Mutating a minibinder against deoxynucleotide monophosphate kinase

The target is deoxynucleotide monophosphate kinase from Pseudomonadota.

Target sequence: MLIGITGPAFSGKDTIANHLCWSHGFSCEAFADPLRDGLSSLFGLLPHHFDAKHKETVIEWIGKSPRELLQTLGTQWGRDLVNRQIWCRHMHRRLQEYQDNWAASVVIPDVRFVDEARFIHSHGGVIWRVIRPGAETTAHSDHTSEQEQQRIVADSLLINDGTIQELQRAVDSAQRALESDPHSPRFVAA

Starting binder sequence: RVYAATLKARGGKFYAFIERVAENGEYSPPVKKESDDIDDIADQVLDEIGAPPSVYDEYRRILRDVFEFLAKNSSDDTDKSPLIVFPQR

All structures and effects on binding described here are computed predictions, not measurements.

1. The first variant combines P82M and Q88H, both in the binder's fourth strand. In the starting design, P82 only grazes target A154, D155 and L157, while Q88 hydrogen bonds to target R169. The pair is predicted to boost binding. M82 packs against L157, whereas H88 gives up the hydrogen bond and just brushes target E166. Elsewhere, binder V2 meets R169, E58 bonds to the backbone of target G134, and Y59 reaches target P133, though V85 leaves target A174. Methionine plausibly covers the leucine better than proline can, but neither mutation is tested alone. This variant becomes the parent, the design on which further mutations are made.

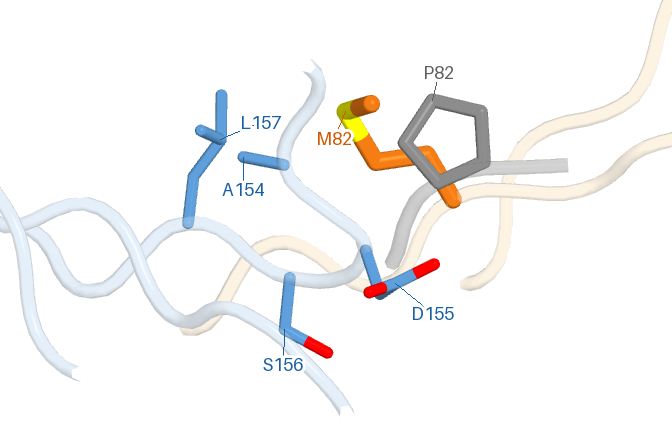
P82M beside target A154, D155, S156 and L157, with the old side chain in gray, the new one in orange and target residues in blue. Dashes in these pictures mark polar contacts in a single prediction; the discussion ignores those that don't recur across predictions.

2. Y59N changes a tyrosine in the binder's second helix that lies against target P133, I159 and D161 and hydrogen bonds to D161. The variant ranks lower than the parent. N59 makes only glancing contact with those residues, and the hydrogen bond is gone. Asparagine is probably too short and polar to replace an aromatic ring over proline and isoleucine. Y59 stays.

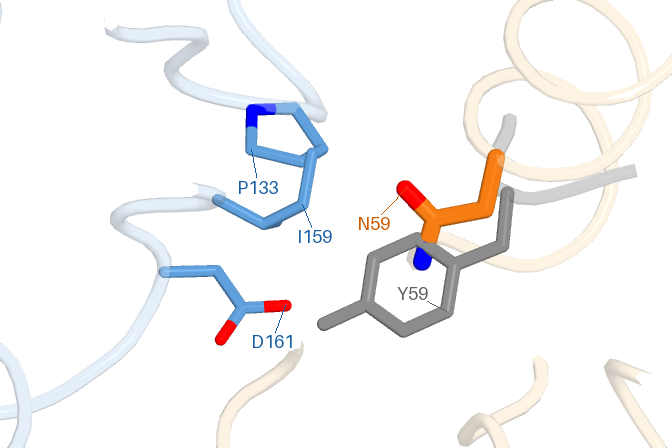
Y59N with target P133, I159 and D161.

3. I84L alters a fourth-strand residue that rests on both L157 and I159 of the target. The swap is predicted to diminish binding. L84 keeps L157 but loses I159, although binder P87 picks up target D161. The two side chains are equally large, so shape is the likely issue: isoleucine branches close to the backbone, which suits a strand and seems to help it span both target residues. The parent is unchanged.

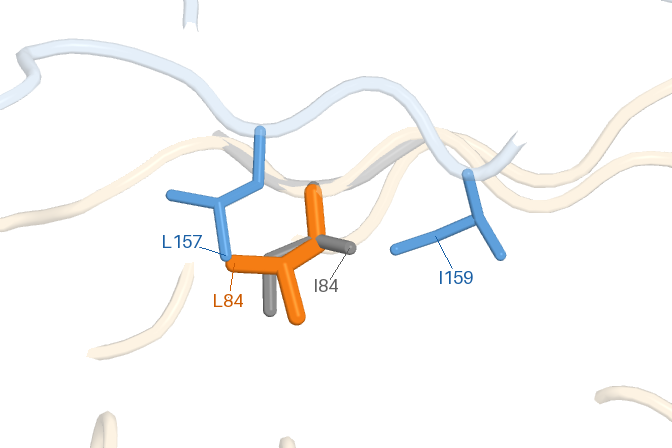
I84L with target L157 and I159.

4. I84D puts an acid at the same position, where the parent's isoleucine covers target L157 and I159. This variant ranks far lower and is dropped. No reliable bound arrangement emerges, so its contacts cannot be read. A carboxylate between hydrophobic side chains would shed water without gaining a charged partner, which may explain why it fares worse than leucine.

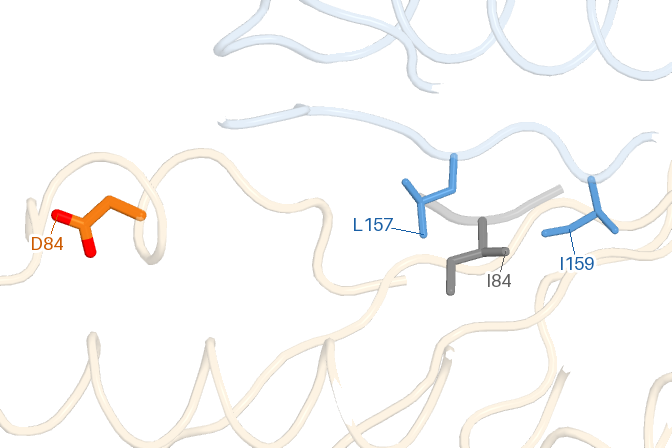
I84D laid onto the parent's pose, with target L157 and I159.

5. Y27F removes the hydroxyl from a binder loop tyrosine that hydrogen bonds to target S173, including its backbone, and leans on target R176. Predicted binding is diminished. F27 still lies against R176, but the bonds to S173 disappear. Binder V85 regains target A174, while Y59 slips off target P133. The result suggests that this site values a polar group able to reach the serine. The parent keeps Y27.

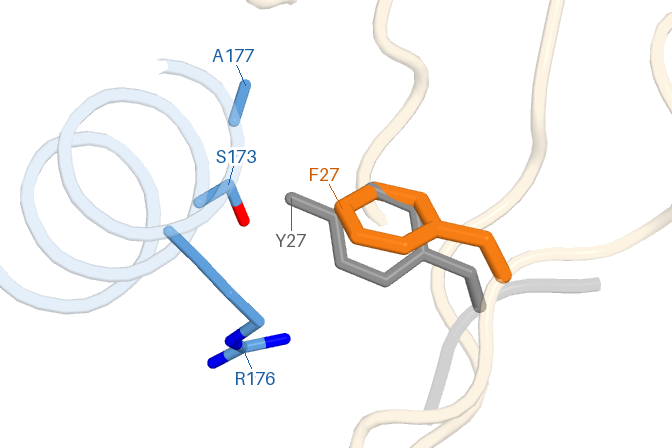
Y27F with target S173, R176 and A177.

6. E58K reverses a charge in the second helix, where E58 sits against target P133 and hydrogen bonds to the backbone of G134. It ranks lower and is not kept. K58 retains the P133 contact without the hydrogen bond, and neighboring Y59 loses P133. Glutamate can accept a hydrogen bond from a backbone NH and lysine cannot, a likely reason for the decline.

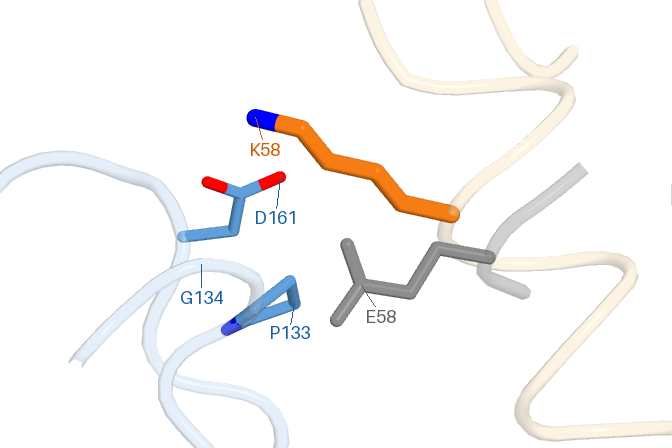
E58K with target P133, G134 and D161.

7. G25R adds a long, basic side chain at a binder loop position that only skims target R176. The mutation is predicted to diminish binding. R25 finds no lasting partner on the target, and binder Y27 loses its bond to the S173 backbone. The loop may need glycine's flexibility, or the new charge may be unwelcome near R176; the contacts do not settle this. G25 is retained.

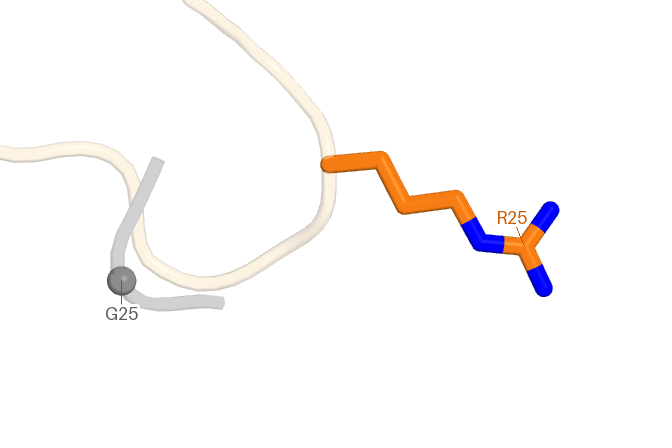
G25R, with the parent laid onto the variant's pose and no target residue near enough to be drawn.

8. R1G strips the side chain from the binder's first residue, which has only marginal contact with target R169. The variant ranks far higher and becomes the parent. G1 lightly touches E166 and R169, binder P87 gains target D161, and Y27 loses its bond to the S173 backbone. These small shifts do not explain so large a change. One possibility is that removing a bulky positive group beside R169 relieves repulsion or crowding.

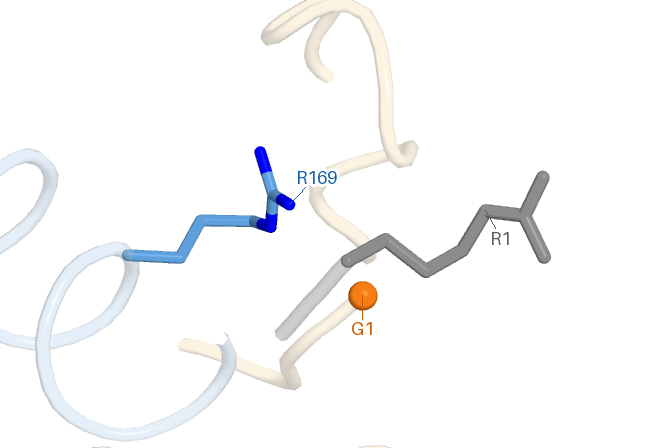
R1G with target R169.

9. L83I and F86I are made together in the fourth strand. L83 pairs its backbone with target L157 and rests its side chain on A174, while F86 lies on target I159. Together they are predicted to diminish binding sharply. I83 keeps the backbone pairing but loses A174, I86 still contacts I159, and binder P87 leaves target D161. New hydrogen bonds from binder G25 to target R176 and from Y27 to S173, and contact between F69 and target V153, do not compensate. Shorter reach at 83 or loss of the ring at 86 could be responsible. Neither mutation is carried forward.

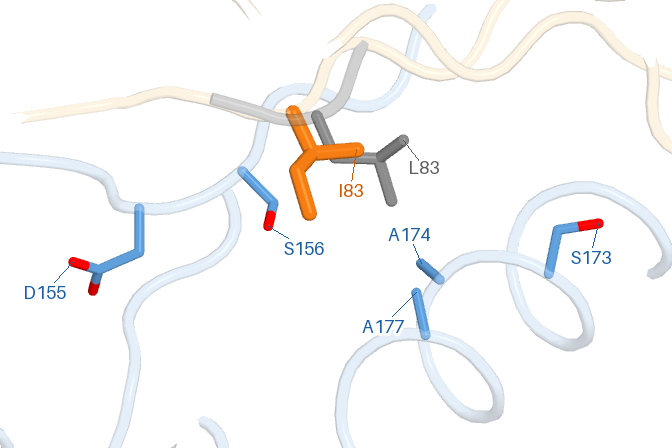
L83I with target D155, S156, S173, A174 and A177.

10. V85A trims a fourth-strand valine whose backbone pairs with target L157 and I159 and whose side chain touches L158 and A170. The parent outranks this variant. A85 preserves the backbone bonds and the A170 contact but no longer reaches L158, while binder F69 gains target V153. In this parent, the smaller side chain probably leaves some space unfilled. V85 stays.

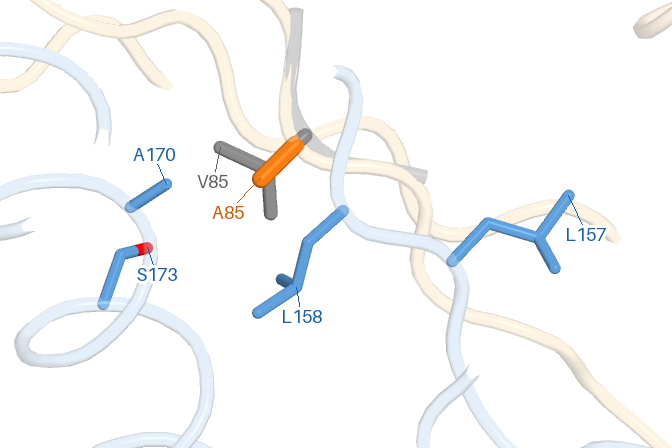
V85A with target L157, L158, A170 and S173.

11. P87V replaces a proline late in the fourth strand that packs against target I159, D161, G162 and E166. A boost in binding is predicted. V87 forms backbone hydrogen bonds with I159 and D161 while staying against G162 and E166. Proline has no backbone NH, so valine likely lets the pairing between binder and target strands run farther. New bonds also link the backbone of binder G1 to target E166 and the backbones of V21 and A22 to R169, although Y59 no longer packs against D161. This is the new parent.

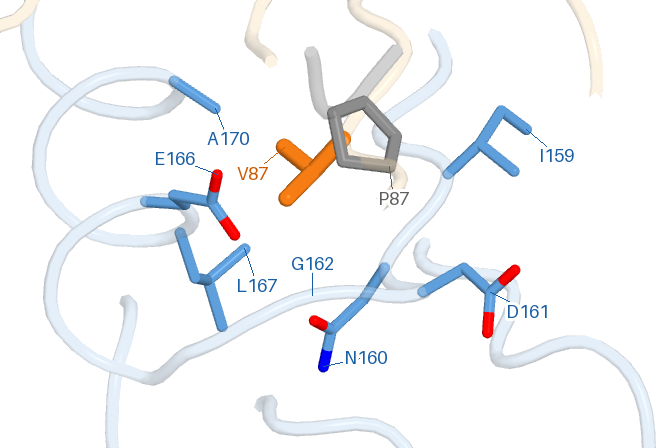
P87V with target I159, N160, D161, G162, E166, L167 and A170.

12. L83Q introduces an amide where the binder's leucine contacts target A174 and pairs with the backbone of L157. It ranks lower. Q83 maintains the pairing but loses A174, and binder V85 comes away from target L158. Since isoleucine also misses A174, the position seems to need leucine's reach as well as its nonpolar character. L83 is kept.

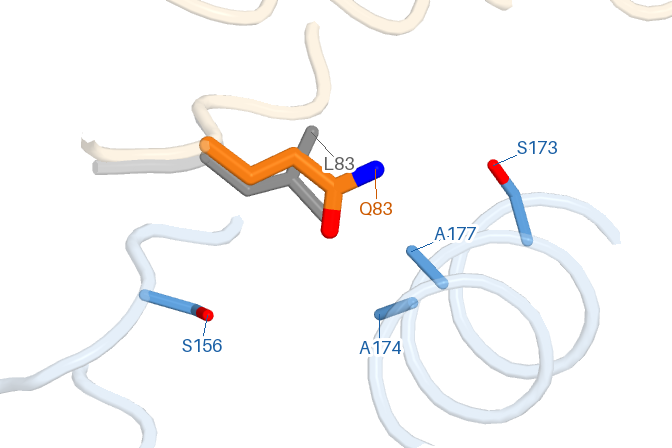
L83Q with target S156, S173, A174 and A177.

13. F69W and D79S are combined. F69, in the second helix, rests on target V153, and D79, in a loop, has no persistent contact with the target. Predicted binding is essentially unchanged. W69 only grazes V153, and S79 likewise finds no partner. Both positions may be peripheral, though opposing effects could cancel. The parent remains as it is.

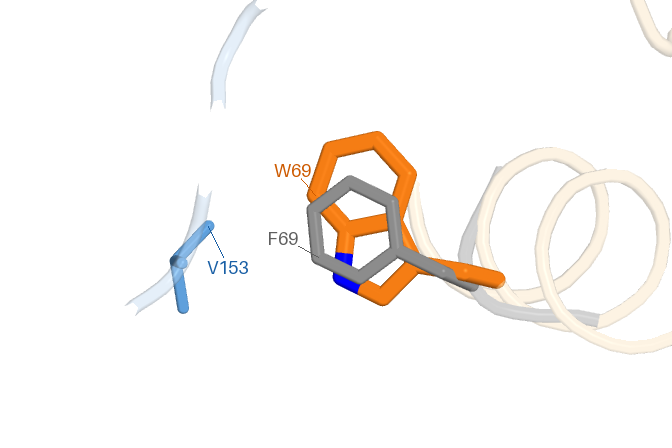
F69W with target V153.

14. This variant pairs Y27E with V85A. In the parent, Y27 hydrogen bonds to target S173 and packs against S173 and R176, while V85 pairs with target L157 and I159 and touches L158 and A170. The combination ranks higher, and both mutations enter the parent. E27 keeps a hydrogen bond to S173 and adds a salt bridge to R176. A85 holds the backbone pairing and L158 but loses A170. Binder V87 gains target L167, and V21 loses its bond to R169. The salt bridge is a plausible source of the gain, since V85A alone ranks lower in variant 10. However, that parent still has P87, and Y27E is never tested alone.

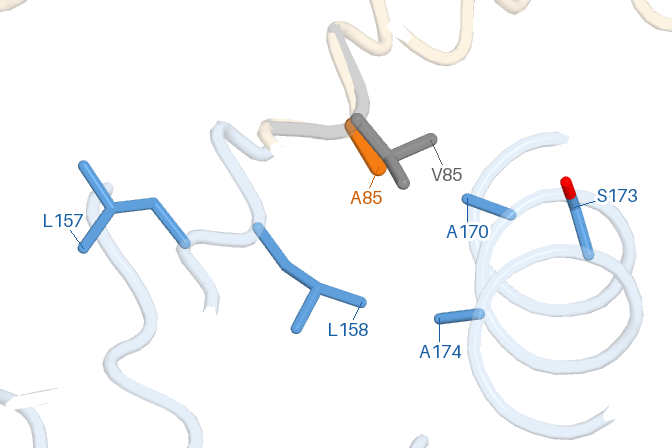
V85A with target L157, L158, A170, S173 and A174.

15. V2D is made together with A85V. V2, in the binder's first strand, nestles against target E166, R169 and A170, while A85 pairs with target L157 and I159 and contacts L158. The pair is predicted to diminish binding greatly, and it is discarded. The variant has no dependable bound pose from which to read contacts. Because earlier parents accommodate V85, suspicion falls on D2, which would put a charge against A170 and near the like-charged E166. The two effects are not separated, however.

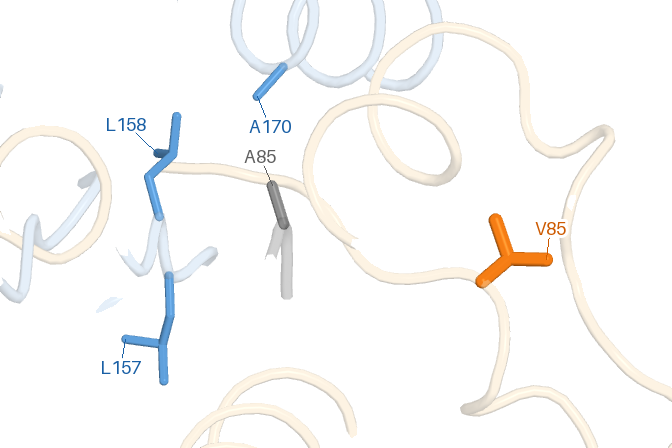
A85V laid onto the parent's pose, with target L157, L158 and A170.

The best design overall is variant 14, which carries R1G, Y27E, P82M, V85A, P87V and Q88H. It ranks far higher than the starting design, and its interface is predicted with confidence.

Final binder sequence: GVYAATLKARGGKFYAFIERVAENGEESPPVKKESDDIDDIADQVLDEIGAPPSVYDEYRRILRDVFEFLAKNSSDDTDKSMLIAFVHR

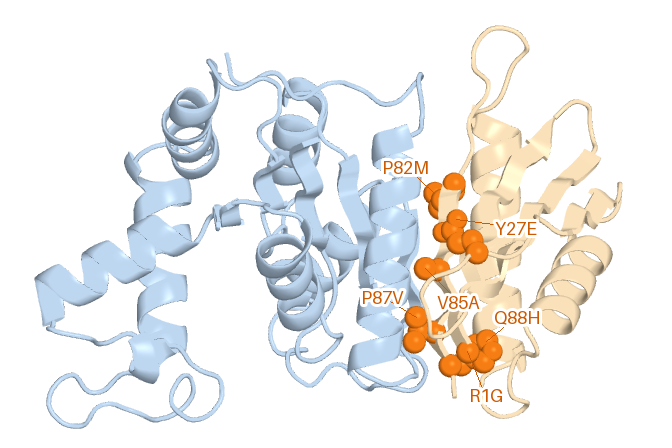
The final complex, with the target in pale blue, the binder in pale orange and side chains that differ from the start as orange spheres.

The predictions favor a binder that lays a strand along target L157 to G162, with backbone hydrogen bonds from binder positions 83, 85 and 87. Valine is preferred to proline at 87. Hydrophobic side chains of the right shape support this pairing: I84 across target L157 and I159, L83 toward A174, and a small nonpolar residue at 85 beside L158. The best design also sets M82 on L157, and F86 and I62 on I159.

Around the strand, the predictions favor tyrosine at binder position 59 over target P133 and I159, and glutamate at 58 for the G134 backbone. Position 27 appears to want a hydrogen bond partner for target S173, with glutamate also complementing R176. Near the target helix bearing E166, R169 and A170, glycine at binder position 1 is strongly preferred to arginine, and valine at 2 seems worth keeping. The substitutions to avoid are polar or charged residues in the hydrophobic contacts, especially at 84 and probably at 2, and basic residues at 1, 25 and 58. Even conservative hydrophobic swaps along the paired strand can diminish predicted binding.